The binder covers a mostly helical surface of a DUF3606 domain-containing protein from Mesorhizobium, where hydrophobic side chains lie among polar and charged ones. It is an antibody Fv, numbered sequentially along each chain. Its residues are marked heavy or light here, and all others belong to the target. Every structure and binding outcome below is computed, and none is measured.

Target: MRPAVGSHGRDIRKMTDEQEKPPAATDDVVRRLVNKTGITEAQARELVAFLGRNNWTSLLREARILNPKP

Starting design, the first incumbent: VH: QVQLVQSGAEVKKPGASVKVSCKASGYTFLDSIMHWVRQAPGQGLEWMGRIIVRPGTTKYAPRLQDRVTMTRDTSTSTVYMELSSLRSEDTAVYYCAREVYNGNINEYVWGQGTTVTVSS VL: DVVMTQSPLSLPVTLGQPASISCKSSQSLQYDDLPAYLNWFQQRPGQSPRRLIYKASNRASGVPDRFSGSGSGTDFTLKISRVEAEDVGVYYCMQYFHLPYTFGQGTRLEIK

Computed backbone of the complex, before any changes:
Amino acid sequence: MRPAVGSHGRDIRKMTDEQEKPPAATDDVVRRLVNKTGITEAQARELVAFLGRNNWTSLLREARILNPKP
Amino acid sequence: QVQLVQSGAEVKKPGASVKVSCKASGYTFLDSIMHWVRQAPGQGLEWMGRIIVRPGTTKYAPRLQDRVTMTRDTSTSTVYMELSSLRSEDTAVYYCAREVYNGNINEYVWGQGTTVTVSS
Amino acid sequence: DVVMTQSPLSLPVTLGQPASISCKSSQSLQYDDLPAYLNWFQQRPGQSPRRLIYKASNRASGVPDRFSGSGSGTDFTLKISRVEAEDVGVYYCMQYFHLPYTFGQGTRLEIK
């Protein structure tokens, strides 16, 4: 029996600008934002709604404003 | 192909307010982050704040936070910057600048500037 | 506020010679291994600024390839491989990582 994570069929590779792939579903972008910045899933979904899922540079910057690193 | 057209020059007295407009052309207005930057005569550039256009969410430079308000009107693709309690040191050219991403392209387009002169 | 320090502030250059402008930030402008949030702008006399470089090293659309940007962390450089008459103006670095966003003081490039 496969784990539920594997059965969802989504793999998130290392999140970098150089490694982004074309079919970045909204859920994948949200997960990358949460993992990279520590904001909540609800906050990440709101940012994606505001800025678009393809706007990674602005998404990351705005997420950091919501949750500053150290 | 994207253009920002700002309202005309203003002459104001100390204590007054000024509201500068910046009209965007192009279909990506809602996906924009709009910045306001000013430049006093013979001086460098000072970032004043930005508005994330779709929600209308703002952040202002702390030095100006008590006096600046940025808004937008999505029906006319226009953003506004209002600066109150004007002083002579607010004399500057005020620029809007539009930050837009389109796939792998990062665009940053400036308006023509609006001269605001504050004199007694 | 992050202080952006440019050097030199005045840069007389002979036509056809290279030019180099330094920009140093008081704090790092990047997450880990991602590109730094550093713009370079050019302001020709009497004109609005235009962006030359974004994310420290990416040339904006329509910018001649004699312009290049480099650097990471806190130390950044704009280079012009061969200065042309149309390059006269003031050059600004800008960090867009920490609020408030801040500019360097500007570097005035002139033909000597």

## Design 1: light Tyr96Asp

Light Tyr96, in CDR-L3, rests against the target's Arg61. How does light Tyr96Asp rate as a change to binding?

Prediction: Beneficial, most likely. The aspartate forms a salt bridge with Arg61, suggesting that an opposite charge suits this arginine better than a ring does here. This design becomes the incumbent.

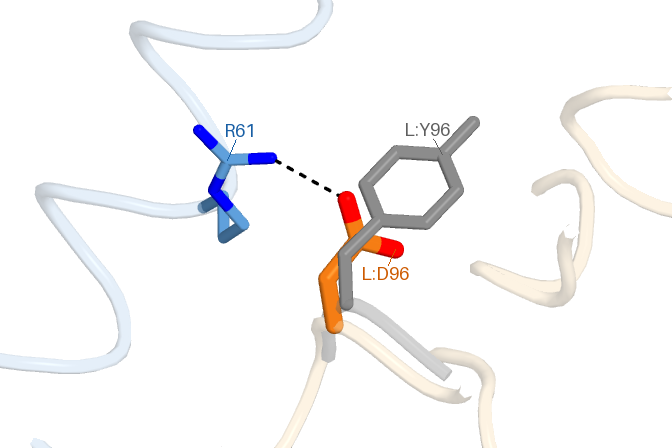
Light Tyr96Asp beside Arg61, with the old side chain gray, the new one orange and the target blue. Only one of the repeated predictions is pictured each time, with dashes for its possible hydrogen bonds; the description keeps to bonds found in a majority of the models.

## Design 2: heavy Pro55Glu + heavy Lys59Trp + light Leu99Met

In CDR-H2, heavy Pro55 touches Phe50, while heavy Lys59 joins light Leu99 of CDR-L3 against Ile65. What is the net effect of changing all three?

Prediction: A large net loss in binding. No reliable pose emerges. A charge beside hydrophobic Phe50 or crowding around Ile65 could be responsible.

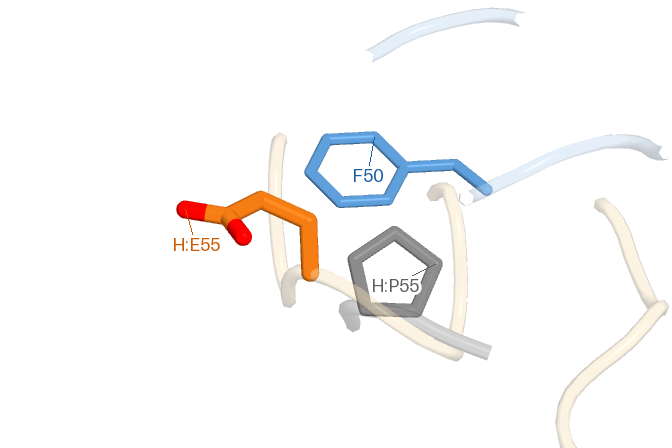
Heavy Pro55Glu with the target's Phe50.

## Design 3: heavy Pro55Glu + heavy Gly103Pro + light Tyr31Leu

Heavy Pro55 meets Phe50, heavy Gly103 in CDR-H3 grazes Asn54, and light Tyr31 in CDR-L1 lies against Leu60 and Arg64. Would these changes make binding worse or better?

Prediction: Far worse. The binder cannot be placed with confidence. Heavy Pro55Glu is shared with the previous loss, but neither design isolates it.

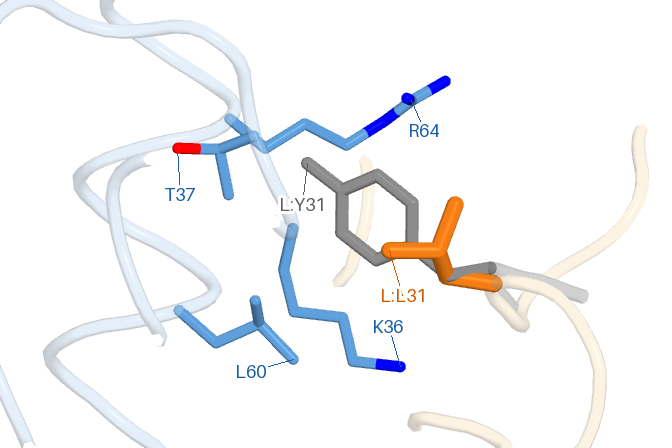
Light Tyr31Leu, laid onto the earlier pose, with Lys36, Thr37, Leu60 and Arg64.

## Design 4: light Tyr37Trp

Light Tyr37, in CDR-L1, touches Thr57 and Arg61 and hydrogen-bonds to the Thr57 backbone. How does tryptophan rate in its place?

Prediction: Harmful, most likely. The larger ring adds Ser58 to its contacts but loses the hydrogen bond. Heavy Ile33 and heavy Ile52 lose touch with Leu51 and Glu62, respectively, and heavy Arg50 comes near the like-charged Arg61. These costs probably outweigh the added contact.

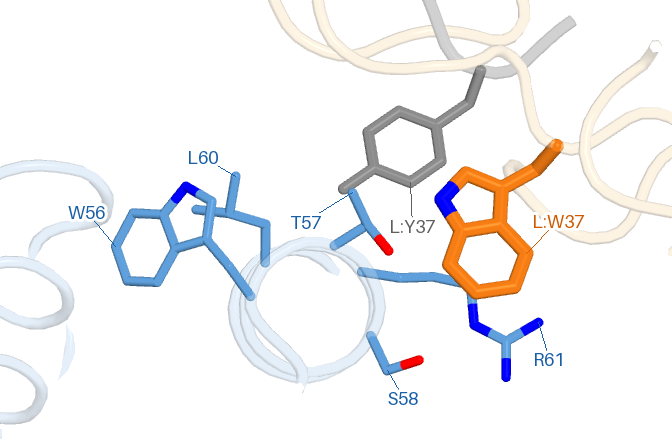
Light Tyr37Trp among Trp56, Thr57, Ser58, Leu60 and Arg61.

## Design 5: light Tyr101Asp

Light Tyr101, in CDR-L3, lies against Arg61 and hydrogen-bonds to it. What is the net effect of an aspartate here?

Prediction: A large net loss in binding, with no dependable pose. The tyrosine's reach and shape may matter, and being near an arginine is apparently not enough to make an acid useful.

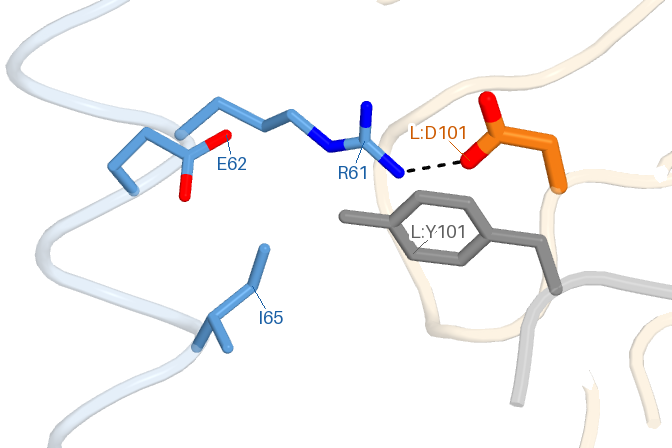
Light Tyr101Asp with Arg61, Glu62 and Ile65.

## Design 6: heavy Gly103Val + light Tyr101Arg

Heavy Gly103 brushes Asn54, and light Tyr101 holds Arg61. Hypothetically, would this pair of changes weaken binding or strengthen it?

Prediction: Weaken it greatly. The pose is again uncertain. Losing the tyrosine's fit would explain both this and design 5, though the valine may also strain CDR-H3.

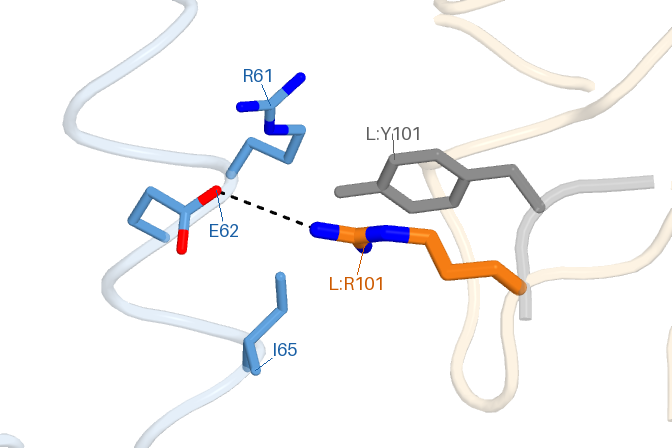
Light Tyr101Arg with Arg61, Glu62 and Ile65.

## Design 7: heavy Lys59Ile

Heavy Lys59 leans on Ile65. How does heavy Lys59Ile rate?

Prediction: Neutral, most likely. Isoleucine keeps that contact, while heavy Tyr101 loses touch with Thr57. Either side chain seems to offer Ile65 enough hydrocarbon. Design 1 remains the incumbent.

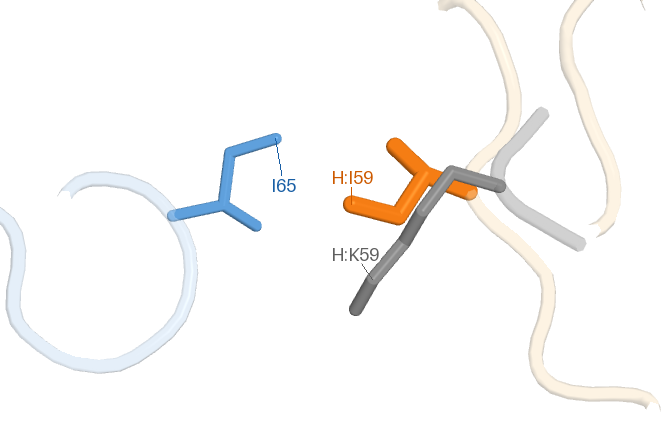
Heavy Lys59Ile beside Ile65.

## Design 8: heavy Pro55Phe + heavy Asn102Arg + light Tyr37Trp

Heavy Pro55 touches Phe50, heavy Asn102 in CDR-H3 has no lasting contact, and light Tyr37 meets Thr57 and Arg61. What is the net effect of this combination?

Prediction: A large net gain in binding. The pose shifts. Heavy Phe55 lies against Glu46 and Phe50, and heavy Ile33 and heavy Ile52 also gather on Phe50, giving up Leu51 and Glu62. Light Trp37 spans Thr57, Ser58 and Arg61, while heavy Arg102 finds no steady partner. Hydrophobic enclosure of Phe50 plausibly helps, though no single change can take the credit. All three enter the incumbent.

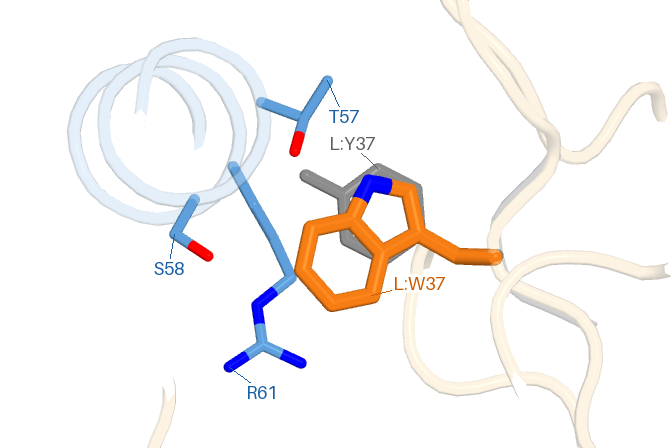
Light Tyr37Trp with Thr57, Ser58 and Arg61, the old binder laid onto the new pose.

## Design 9: light Trp37Tyr

Light Trp37 now covers Thr57, Ser58 and Arg61. Would restoring tyrosine make binding worse or better?

Prediction: Worse. The bond to the Thr57 backbone returns, but the Ser58 contact goes, as does a backbone hydrogen bond from light Asp96 to Arg61. Set beside design 4, this suggests that tryptophan pays off only in the setting created by the heavy-chain changes. It stays.

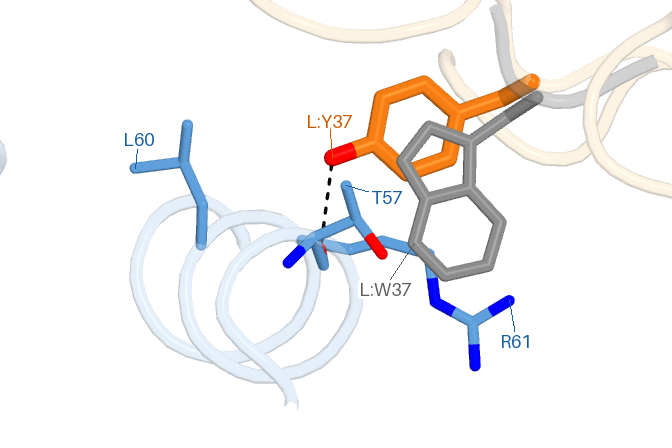
Light Trp37Tyr with Thr57, Leu60 and Arg61, the old binder laid onto the new pose.

## Design 10: heavy Arg50Tyr + heavy Arg54Ile

In CDR-H2, heavy Arg50 forms a salt bridge with Glu62 but sits near the positive Arg61, and heavy Arg54 touches Phe50. How does replacing both rate?

Prediction: Very harmful, most likely. No trustworthy pose results. Losing the salt bridge may cost more than easing the repulsion saves, although either change could be responsible.

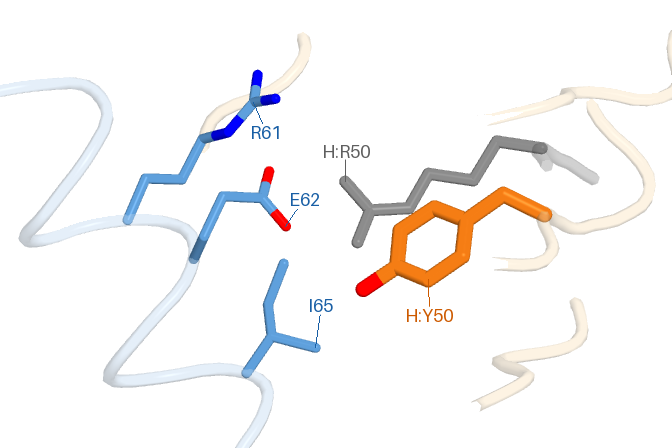
Heavy Arg50Tyr with Arg61, Glu62 and Ile65.

## Design 11: heavy Arg50Phe + light Lys55Tyr + light Tyr101Trp

Heavy Arg50 pairs with Glu62, light Lys55 in CDR-L2 hydrogen-bonds to Thr57, and light Tyr101 now only skims Arg61 and Ile65. What is the net effect of these aromatic replacements?

Prediction: A large net loss in binding. In a shifted pose, heavy Phe50 meets Ile65, while light Tyr55 and light Trp101 scarcely reach Thr57 and Arg61. New CDR-H3 contacts apparently cannot make up for the lost salt bridge and hydrogen bond.

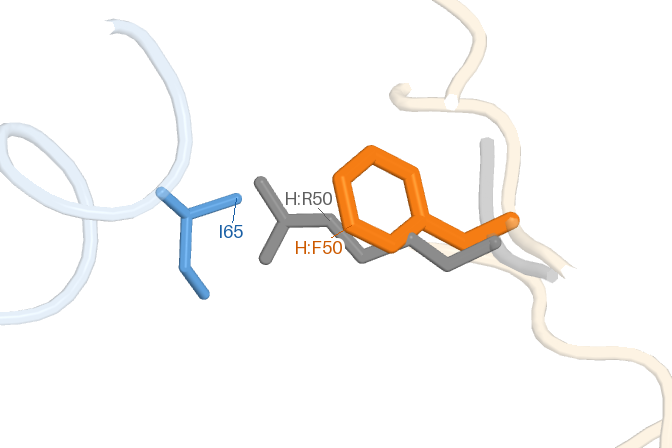
Heavy Arg50Phe with Ile65, the old binder laid onto the new pose.

## Design 12: heavy Thr58Ala

Heavy Thr58, in CDR-H2, makes no steady contact with the target. Would alanine make binding worse or better?

Prediction: Neither better nor worse. Alanine also lacks a partner, so this side chain probably contributes little. The incumbent stands.

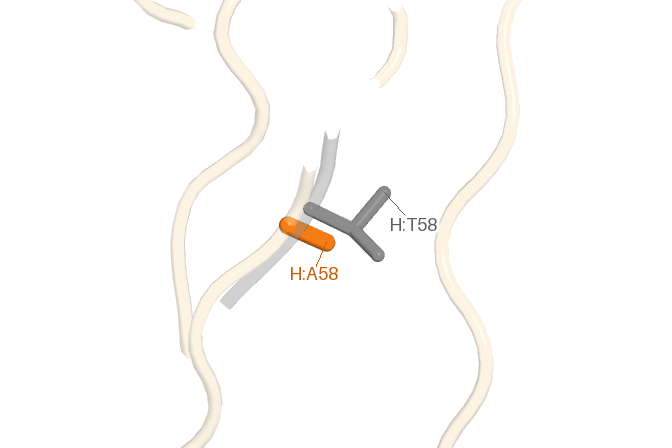
Heavy Thr58Ala, with no target residue close enough to draw.

## Design 13: heavy Ser32Asn

Heavy Ser32, in CDR-H1, just reaches Phe50. How does heavy Ser32Asn rate?

Prediction: Neutral, most likely. Asparagine makes no steady contact, and the serine's was presumably too faint to matter. Design 8 remains the incumbent.

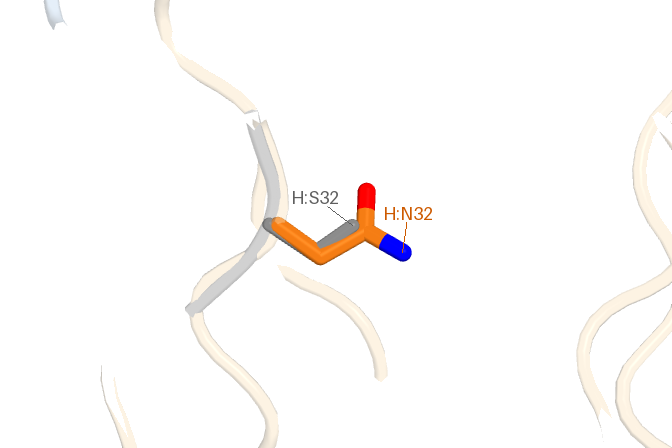
Heavy Ser32Asn, the old binder laid onto the new pose, with no target residue near enough to show.

## Design 14: heavy Tyr101Asn + light Tyr31Glu

Heavy Tyr101, in CDR-H3, rests on Asn55. Light Tyr31 touches Leu60 and Arg64 and hydrogen-bonds to the Leu60 backbone. What is the net effect of replacing both rings?

Prediction: A net gain in binding. Heavy Asn101 hydrogen-bonds to Asn55 and Ser58. Light Glu31 still touches Leu60 and forms salt bridges with Arg64 and Lys69, though light Lys55 loses its bond to Thr57. Both new residues seem well matched to their polar neighbors, but their contributions cannot be separated. This becomes the incumbent.

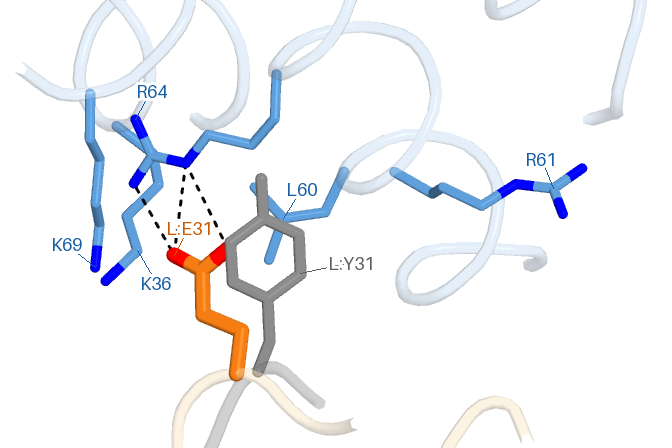
Light Tyr31Glu among Lys36, Leu60, Arg61, Arg64 and Lys69.

## Design 15: heavy Glu99Asp + light Trp37Glu

Heavy Glu99, in CDR-H3, forms a salt bridge with Arg61, and light Trp37 covers Thr57, Ser58 and Arg61. Would these changes make binding worse or better?

Prediction: Far worse, with no convincing pose. The shorter aspartate may reach Arg61 poorly, while the new glutamate removes a broad ring and may crowd negative charges together.

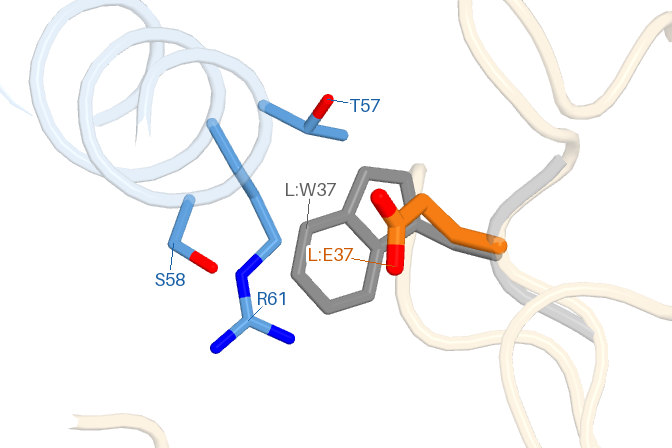
Light Trp37Glu, laid onto the earlier pose, with Thr57, Ser58 and Arg61.

## Design 16: heavy Asp31Trp + light Lys55Arg

Heavy Asp31, in CDR-H1, grazes Phe50, and light Lys55 brushes Asn55, Thr57 and Ser58. How does this pair of changes rate?

Prediction: Neutral, most likely. The tryptophan only skims Met15 and Phe50, and the arginine Thr57, so both are probably too peripheral to help. Neither is kept.

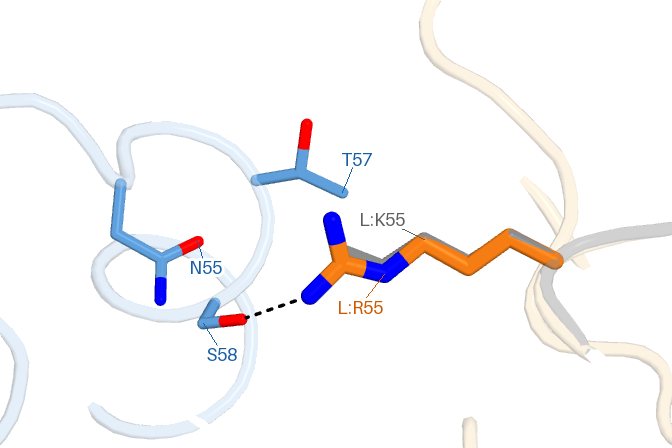
Light Lys55Arg with Asn55, Thr57 and Ser58, the old binder laid onto the new pose.

## Design 17: light Leu34Tyr

Light Leu34, in CDR-L1, sits against Trp56 and Thr57. What is the net effect of a tyrosine here?

Prediction: No net effect. Tyrosine keeps those contacts, reaches Leu60 and hydrogen-bonds to Arg32 and Trp56. The richer contacts do not explain the flat outcome, and the change is not kept.

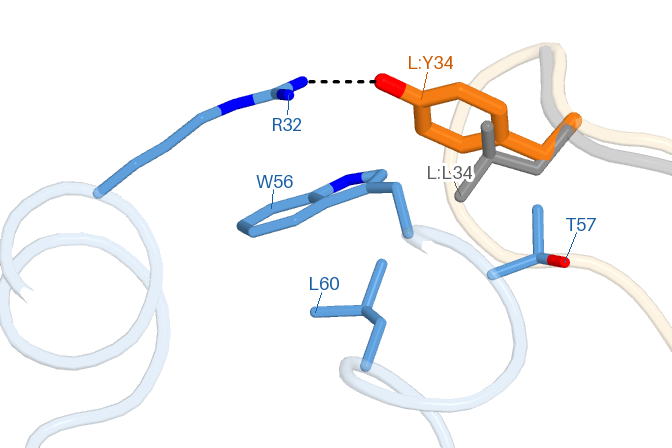
Light Leu34Tyr with Arg32, Trp56, Thr57 and Leu60.

## What the predictions favor

Design 14 is the best overall, with predicted binding far better than the start's and a confidently modelled interface. It carries heavy Pro55Phe + heavy Tyr101Asn + heavy Asn102Arg + light Tyr31Glu + light Tyr37Trp + light Tyr96Asp.

Final design: VH: QVQLVQSGAEVKKPGASVKVSCKASGYTFLDSIMHWVRQAPGQGLEWMGRIIVRFGTTKYAPRLQDRVTMTRDTSTSTVYMELSSLRSEDTAVYYCAREVNRGNINEYVWGQGTTVTVSS VL: DVVMTQSPLSLPVTLGQPASISCKSSQSLQEDDLPAWLNWFQQRPGQSPRRLIYKASNRASGVPDRFSGSGSGTDFTLKISRVEAEDVGVYYCMQDFHLPYTFGQGTRLEIK

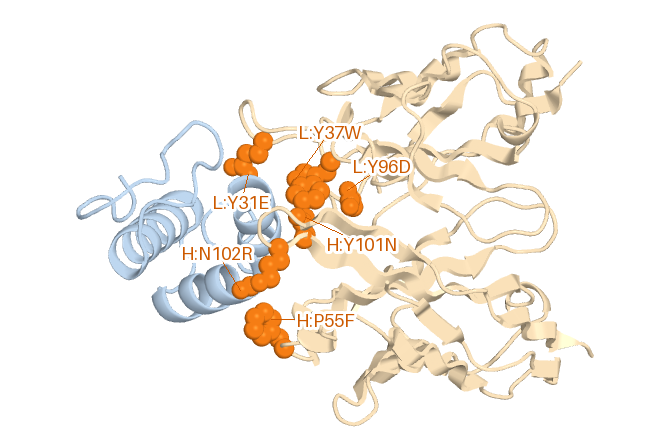
The final complex, with the target pale blue, the binder pale orange and side chains that differ from the start as orange spheres.

The predictions favor precisely placed opposite charges: acids at light 96 and heavy 99 for Arg61, at light 31 for Arg64 and Lys69, and at light 32 for Lys36, plus arginine at heavy 50 for Glu62.

They also favor hydrophobic cover for the target's Phe50, supplied by heavy Phe55, heavy Ile33 and heavy Ile52 alongside heavy Arg54. In that setting, tryptophan suits light 37. A small polar residue at heavy 101 serves Asn55 and Ser58, and in the final model heavy Arg102 hydrogen-bonds to the backbone of Ala49 and Phe50.

The clearest thing to avoid is aspartate in place of light Tyr101. Other replacements there, removal of heavy Arg50, glutamate at heavy 55 or light 37, a shorter acid at heavy 99 and changes to heavy Gly103 all accompany large predicted losses, though only in combinations. The changes tried at heavy 31, 32, 58 and 59 and light 34 bring no predicted gain.